Interviewer: The target is a KH domain of human Far upstream element-binding protein 1. What is the site like?

Designer: It is largely helical, with adjoining strands and loops, and mixes hydrophobic side chains with charged ones.

Interviewer: The target sequence is: NEGIDVPIPRFAVGIVIGRNGEMIKKIQNDAGVRIQFKPDDGTTPERIAQITGPPDRCQHAAEII

The starting antibody Fv is: VH: EVQLVQSGAEVKKPGSSVKVSCKASGGTFSDYAISWVRQAPGQGLEWMGVIFILVDYANYAQKFQGRVTITADESTSTAYMELSSLRSEDTAVYYCARTKIIGLKLNGEIYWGQGTLVTVSS VL: NFMLTQPHSVSESPGKTVTISCTRSSGSIGSNGVQWYQQRPGSAPTTVIYDNSKRASGVPDRFSGSIDSSSNSASLTISGLKTEDEADYYCQSFVFKLAAAVFGGGTKLTVL

Backbone model:
Amino acid sequence: NEGIDVPIPRFAVGIVIGRNGEMIKKIQNDAGVRIQFKPDDGTTPERIAQITGPPDRCQHAAEII
Amino acid sequence: EVQLVQSGAEVKKPGSSVKVSCKASGGTFSDYAISWVRQAPGQGLEWMGVIFILVDYANYAQKFQGRVTITADESTSTAYMELSSLRSEDTAVYYCARTKIIGLKLNGEIYWGQGTLVTVSS
Amino acid sequence: NFMLTQPHSVSESPGKTVTISCTRSSGSIGSNGVQWYQQRPGSAPTTVIYDNSKRASGVPDRFSGSIDSSSNSASLTISGLKTEDEADYYCQSFVFKLAAAVFGGGTKLTVL
């Protein structure tokens, strides 16, 4: 499973996803990756965004975020 | 055309609350973060807090935690700042300021409201 | 948290060049973007520079912003100084991860 994990402040998760998921869909399409947030118990200050794809594309997506 | 228009000047008694409005025009309201900044007479700019409209998330400077509430109404494109338990040292001009969120970055020119004078006196 | 420190005042003659500094106490200057605001007496602030070096709309090109990593400071440079440039100038950064802004204390520019 090629990919990287990017920590995202909890308040910002909705900004990454965007209204109706449009922002995260755009990032995935533009960078050529898949992005999925790890489940958590709701208590941590950060969520983990799992970015899956070719290494150079994952790095690009992480820089967009 | 981007504009931030704030509500008019207010005179308040100590112990009361004030709620200042900031109506934004131009662009998509939910794309923005709105900060509130005040300036006491003869003093510098003091950051009070911010709201991220899209996610309805507000954060406040420690000094104001517990006394300030920042909210937004998407249907009217208006942000609000309410400061409670007013004292004479809260006399200041209160400004709203808007900037665009691109990715996880405030990335854009900052636009300022005209300011709202709040005078707290007995 | 970090602080942004500005000189209290600077002065210079019309036609000359002035530089106002903004020094960051910890972490790299410019990493969160540095904004510069101008506030004339009795007026609301207006944006002169954002994101370290980008001029706001309508701001003359004699205003420029720059970053100096070695001194960990940002600078607002005003060339061809005019009497209408007399104002207070503030630097500011916003730390997105903390959802918090940091303002410098402001610099009074006198043009004589």

How should I read what follows?

Designer: All structures and binding effects here are computed predictions, not experimental findings. H: and L: mark the binder's heavy and light chains, each numbered sequentially, and target residues have no prefix. Each round is compared with the parent sequence, the best design so far.

Interviewer: What happens with H:S30Q+H:V55T+H:G103M+L:A99M?

Designer: Computed binding goes down sharply. In the parent sequence, H:S30 hydrogen-bonds to R19, H:V55 rests against G14 and I15, and L:A99 meets F11. The variant cannot be placed reliably, so contacts cannot explain the loss.

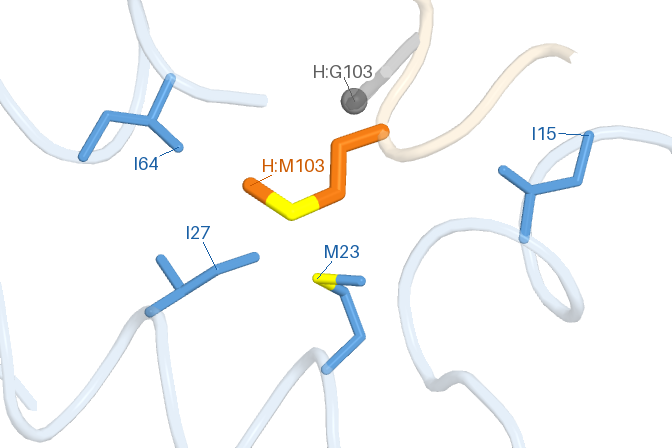
H:G103M near I15, M23, I27 and I64, with the old residue gray, the new orange and the target blue. Each close-up shows one of several predicted models, with close polar atoms joined by dashes; the discussion ignores those that don't recur across predictions.

Interviewer: And H:S30K+H:F52I+H:G103F+L:K97I?

Designer: This is a far poorer predicted binder. It replaces the H:F52 ring against F11 and I15 and the L:K97 charge paired with E46. Either might matter, but the new arrangement is too uncertain to interpret.

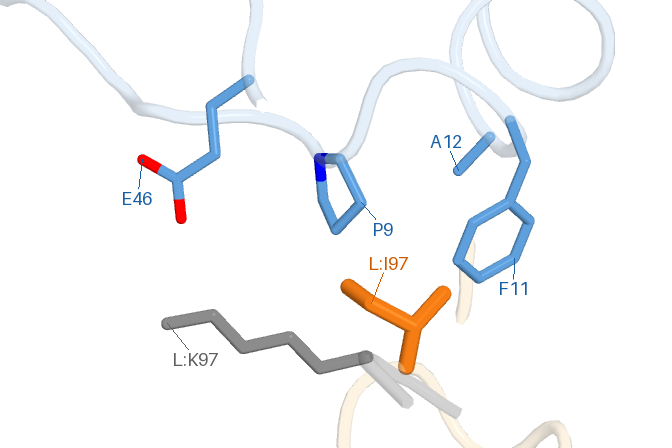
L:K97I with P9, F11, A12 and E46.

Interviewer: What about H:S30E+H:L54Y+H:V55M+H:L104T?

Designer: It is expected to be a much weaker binder. H:E30 gains a salt bridge to R19, while L:K97 loses its own. H:T104 trades leucine's contacts with I8, A12, I15, V16 and I65 for a hydrogen bond to the I65 backbone. Lost hydrophobic burial plausibly outweighs the gains.

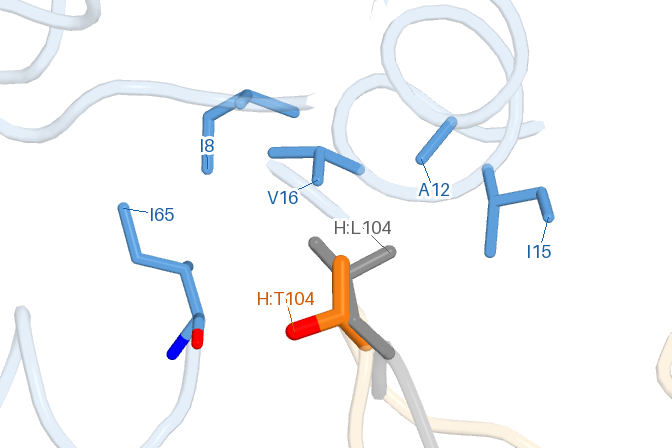
H:L104T with I8, A12, I15, V16 and I65.

Interviewer: What does H:G103L do alone?

Designer: Computed binding goes up, and the mutation joins the parent sequence. Glycine only grazes I15 and I64, whereas leucine reaches from CDR-H3 to M23, I27 and I64. Covering these nonpolar helix residues probably helps, even though H:L104 loses some contact.

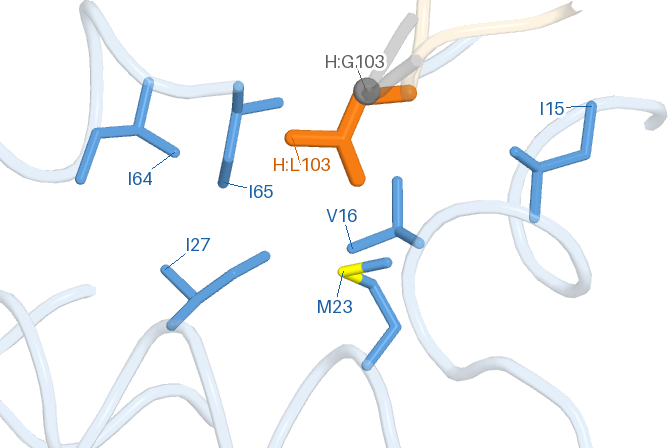
H:G103L with M23, I27 and I64.

Interviewer: How does H:L54E fare?

Designer: Computed binding is essentially unchanged, so leucine stays. Glutamate in this CDR-H2 position keeps the I15 contact but forms no salt bridge with R19, which leucine touches. H:S30 loses its hydrogen bond while H:K105 gains one to the E63 backbone, perhaps an even trade.

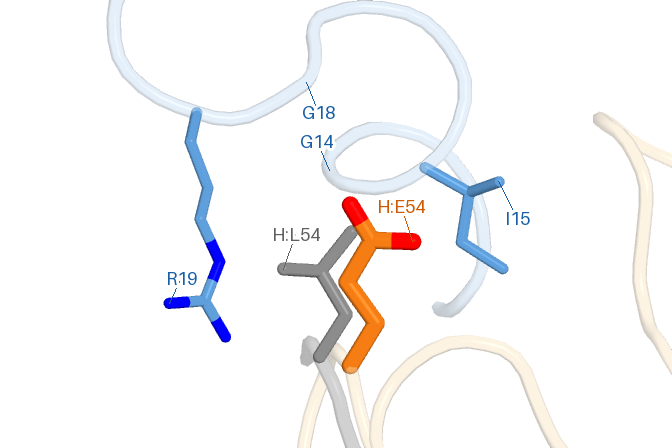
H:L54E with G14, I15, G18 and R19.

Interviewer: And H:I102Y?

Designer: It is predicted to stabilize the complex and is carried forward. Isoleucine makes no lasting contact from this CDR-H3 position, while tyrosine lies against M23. The larger ring likely offers a good surface for methionine's flexible, sulfur-containing side chain.

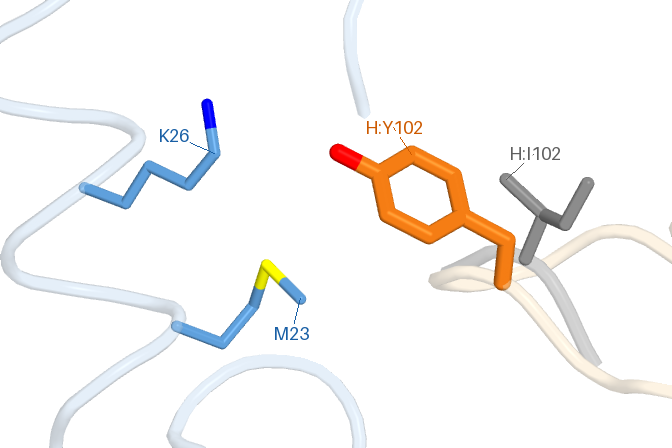
H:I102Y with M23 and K26.

Interviewer: What comes of H:V55Q+H:Y57F+H:K105L?

Designer: Computed binding falls steeply. Beforehand, H:V55 covers G14 and I15, and H:Y57 meets F11. Polar glutamine may suit that surface badly, but without a dependable structure the cause stays open.

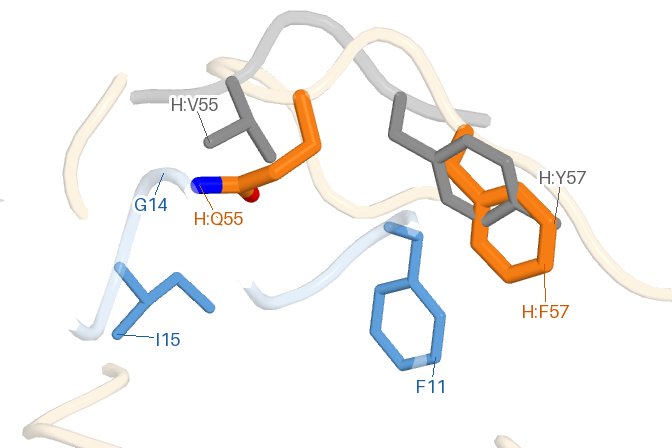
H:V55Q+H:Y57F with F11, G14 and I15.

Interviewer: What about H:L104K by itself?

Designer: It is predicted to destabilize the complex greatly. Lysine still touches I65 and hydrogen-bonds to its backbone, but gives up I8 and V16. As a single mutation, it is good evidence that this patch prefers a hydrophobic side chain to a charge.

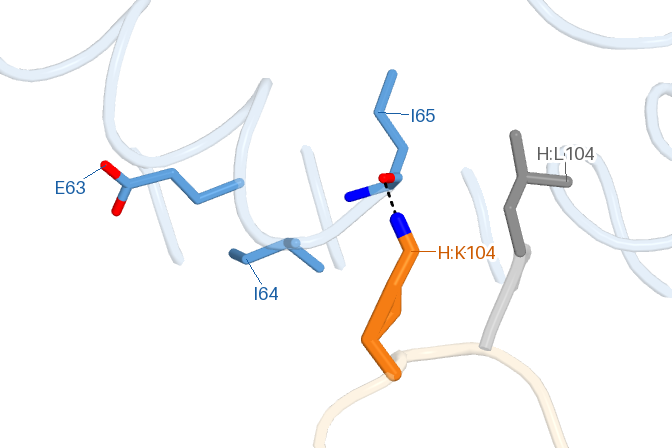
H:L104K with E63, I64 and I65, the old binder superimposed on the new pose.

Interviewer: And L:K97L, in CDR-L3?

Designer: That makes a poorer predicted binder. Leucine gains contact with P9 but cannot keep the E46 salt bridge, and H:Y102 slips off M23. A polar partner appears useful beside these strands.

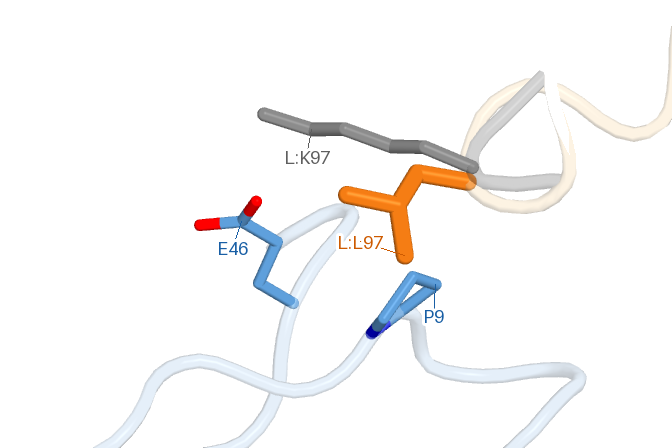
L:K97L with P9 and E46.

Interviewer: How does H:Y57H+H:Y102I+H:K105R+L:F96L compare?

Designer: A much weaker binder is expected. H:R105 hydrogen-bonds to the backbone of E63 and I64, but H:I102 and L:L96 only skim M23 and F11, where the rings sat snugly. The salt bridge from framework residue H:E74 to R19 also disappears. These losses cannot be weighed separately.

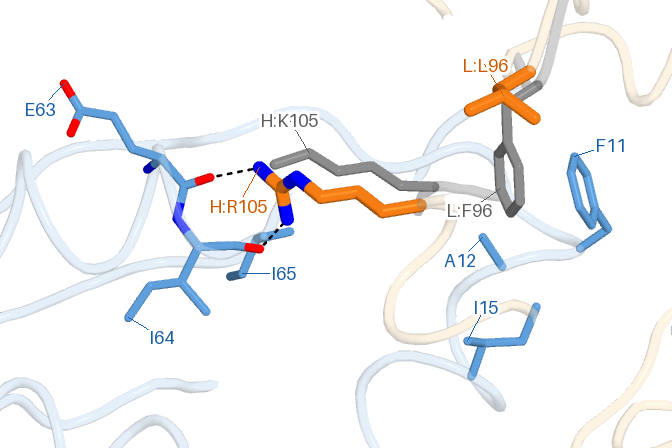
H:K105R+L:F96L with F11, E63 and I64.

Interviewer: What follows from H:L54Q+H:Y57V+H:L103V+L:A99V?

Designer: Computed binding drops a long way. All the new residues touch the target, with H:V103 meeting V16, M23, I27 and I65. However, the binder shifts, taking H:F52 off F11 and H:V55 off G14, so the overall fit may suffer.

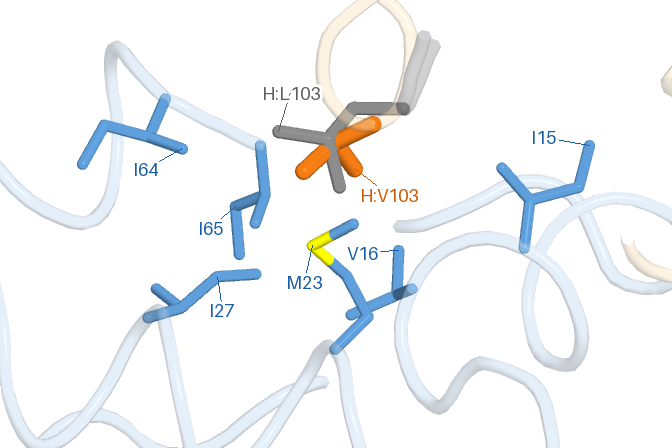
H:L103V with V16, M23, I27, I64 and I65.

Interviewer: And H:L103G+L:G33A+L:K97R+L:A100I?

Designer: This is a better predicted binder and becomes the parent sequence. Glycine surrenders leucine's packing, but H:Y102 gains K26 and H:F52 gains I15. L:R97 exchanges the E46 salt bridge for contact with P9 and hydrogen bonds to the P7 and I65 backbones. L:A33 and L:I100 stay off the target. Arginine's multiple hydrogen-bond donors may compensate for the lost leucine, though no mutation is isolated.

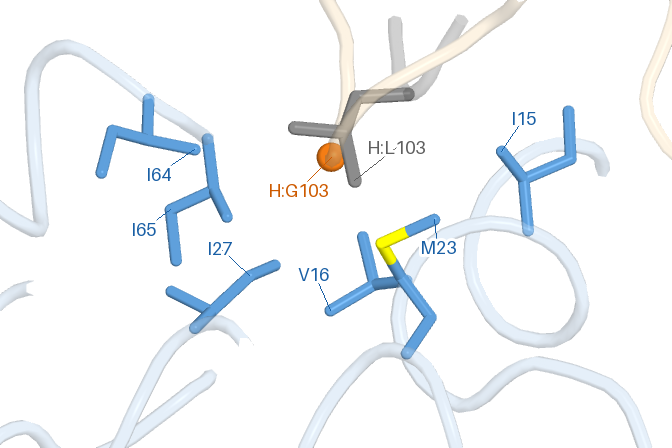
H:L103G with I15, M23, I27 and I64.

Interviewer: What does H:I53P+H:N107I+H:I110P do?

Designer: The result is expected to be a stronger binder, and all three are kept. None of these positions steadily touches the target before or after, so contacts do not explain it. Prolines might stiffen CDR-H2 and CDR-H3, but that is conjecture.

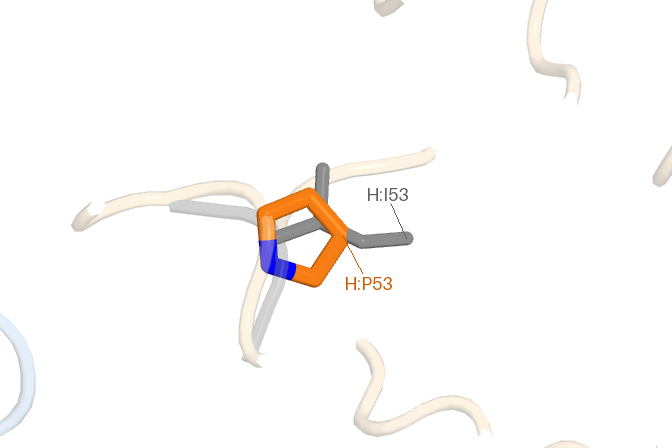
H:I53P, with no target residue near enough to draw.

Interviewer: How about H:I101V+H:Y102F+L:R97K?

Designer: Computed binding goes down. In the current parent sequence, H:Y102 contacts M23, K26, I27 and I64 and hydrogen-bonds to D30. Phenylalanine, lacking the hydroxyl, loses that bond and the I27 contact. L:K97 bonds to P7 but not I65, while H:V101 remains peripheral. The missing hydrogen bonds are a likely cost.

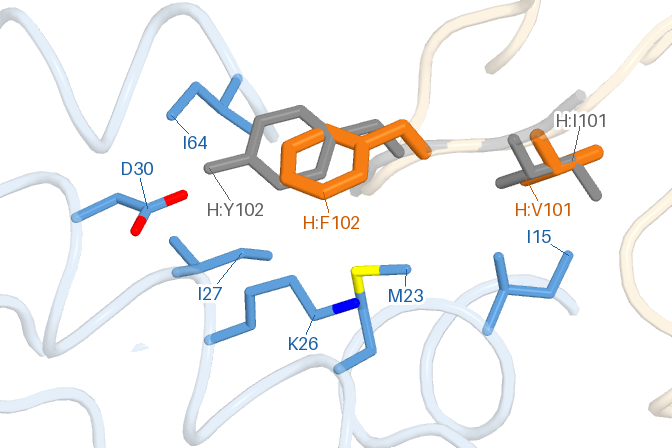
H:I101V+H:Y102F with M23, K26, I27, D30 and I64.

Interviewer: And H:L54Y alone?

Designer: It is predicted to destabilize the complex slightly. Tyrosine keeps leucine's contacts with G18 and R19, adds G14 and hydrogen-bonds to the R19 backbone. Those additions leave the small decline unexplained.

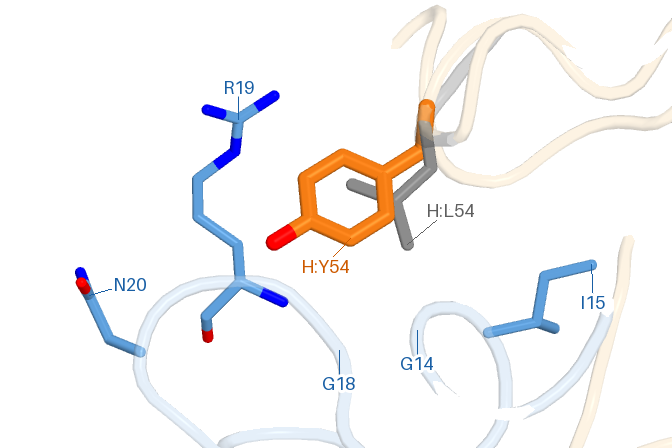
H:L54Y with G14, G18 and R19.

Interviewer: What happens with H:Y102I+H:G103L+H:I107N?

Designer: It gives a poorer predicted binder. H:L103 again covers M23, I27 and I64, but H:I102 loses all of tyrosine's contacts, and H:N107 makes none. Tyrosine already covers that patch in the parent sequence, so leucine may be only a partial substitute.

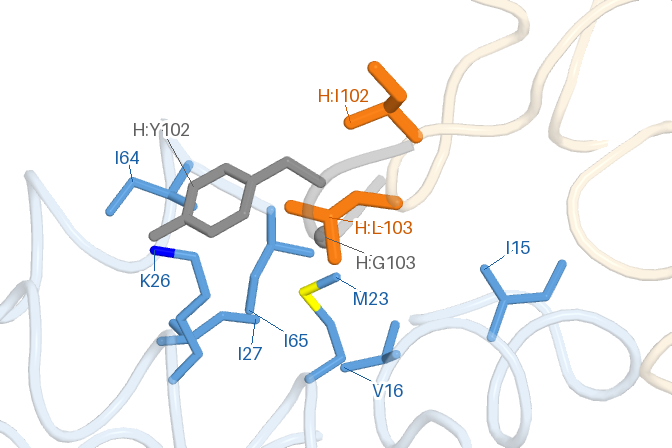
H:Y102I+H:G103L with M23, K26, I27 and I64.

Interviewer: And H:L54Y+H:L104N+L:F96L+L:R97D?

Designer: Computed binding goes down markedly. H:N104 keeps the backbone bond to I64 but loses I8, A12 and I15. L:L96 leaves I15, and L:D97 cannot donate arginine's hydrogen bonds. New bonds from H:Y54 to the G18 and R19 backbones apparently fall short of compensating.

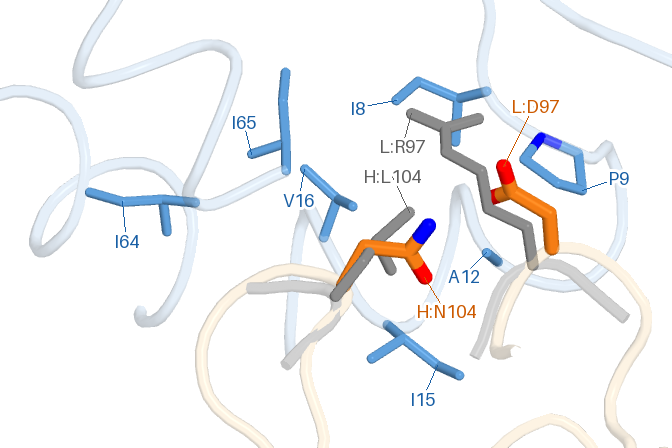
H:L104N+L:R97D with I8, P9, A12, I15 and I65.

Interviewer: Which design is best overall?

Designer: The one carrying H:I53P+H:I102Y+H:N107I+H:I110P+L:G33A+L:K97R+L:A100I. It is a far better predicted binder than the start, with a confidently modelled interface.

Its sequence is: VH: EVQLVQSGAEVKKPGSSVKVSCKASGGTFSDYAISWVRQAPGQGLEWMGVIFPLVDYANYAQKFQGRVTITADESTSTAYMELSSLRSEDTAVYYCARTKIYGLKLIGEPYWGQGTLVTVSS VL: NFMLTQPHSVSESPGKTVTISCTRSSGSIGSNAVQWYQQRPGSAPTTVIYDNSKRASGVPDRFSGSIDSSSNSASLTISGLKTEDEADYYCQSFVFRLAIAVFGGGTKLTVL

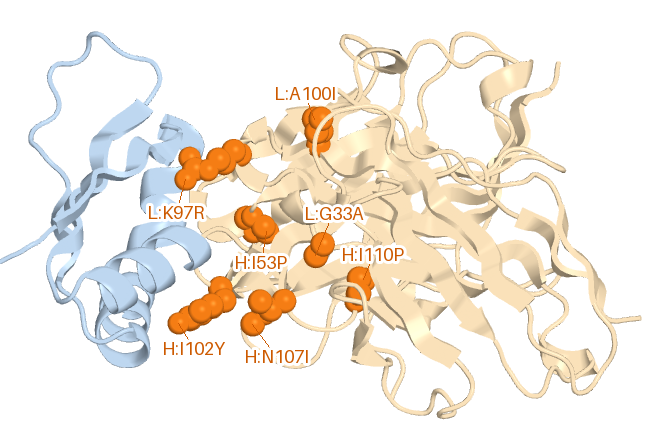
The whole final complex, with the target pale blue, the binder pale orange and side chains that differ from the start as orange spheres.

Interviewer: What does this target want from a binder?

Designer: The predictions favor hydrophobic H:L104 against I8, A12, I15, V16 and I65, and aromatic H:Y102 across M23 and I27 with its hydroxyl toward D30. They favor a long, positive hydrogen-bond donor such as L:R97 beside P7 and P9. Around these, H:F52, H:V55 and H:Y57 cover the F11 to I15 surface, while H:S30 and H:E74 give R19 polar partners.

They disfavor polar replacements for H:L104, hydrophobic or acidic ones for L:R97, and removing the H:Y102 ring, though some of that evidence comes from combined mutations. Replacing H:L54 brings no predicted gain, and an extra hydrogen bond does not reliably repay lost hydrophobic packing.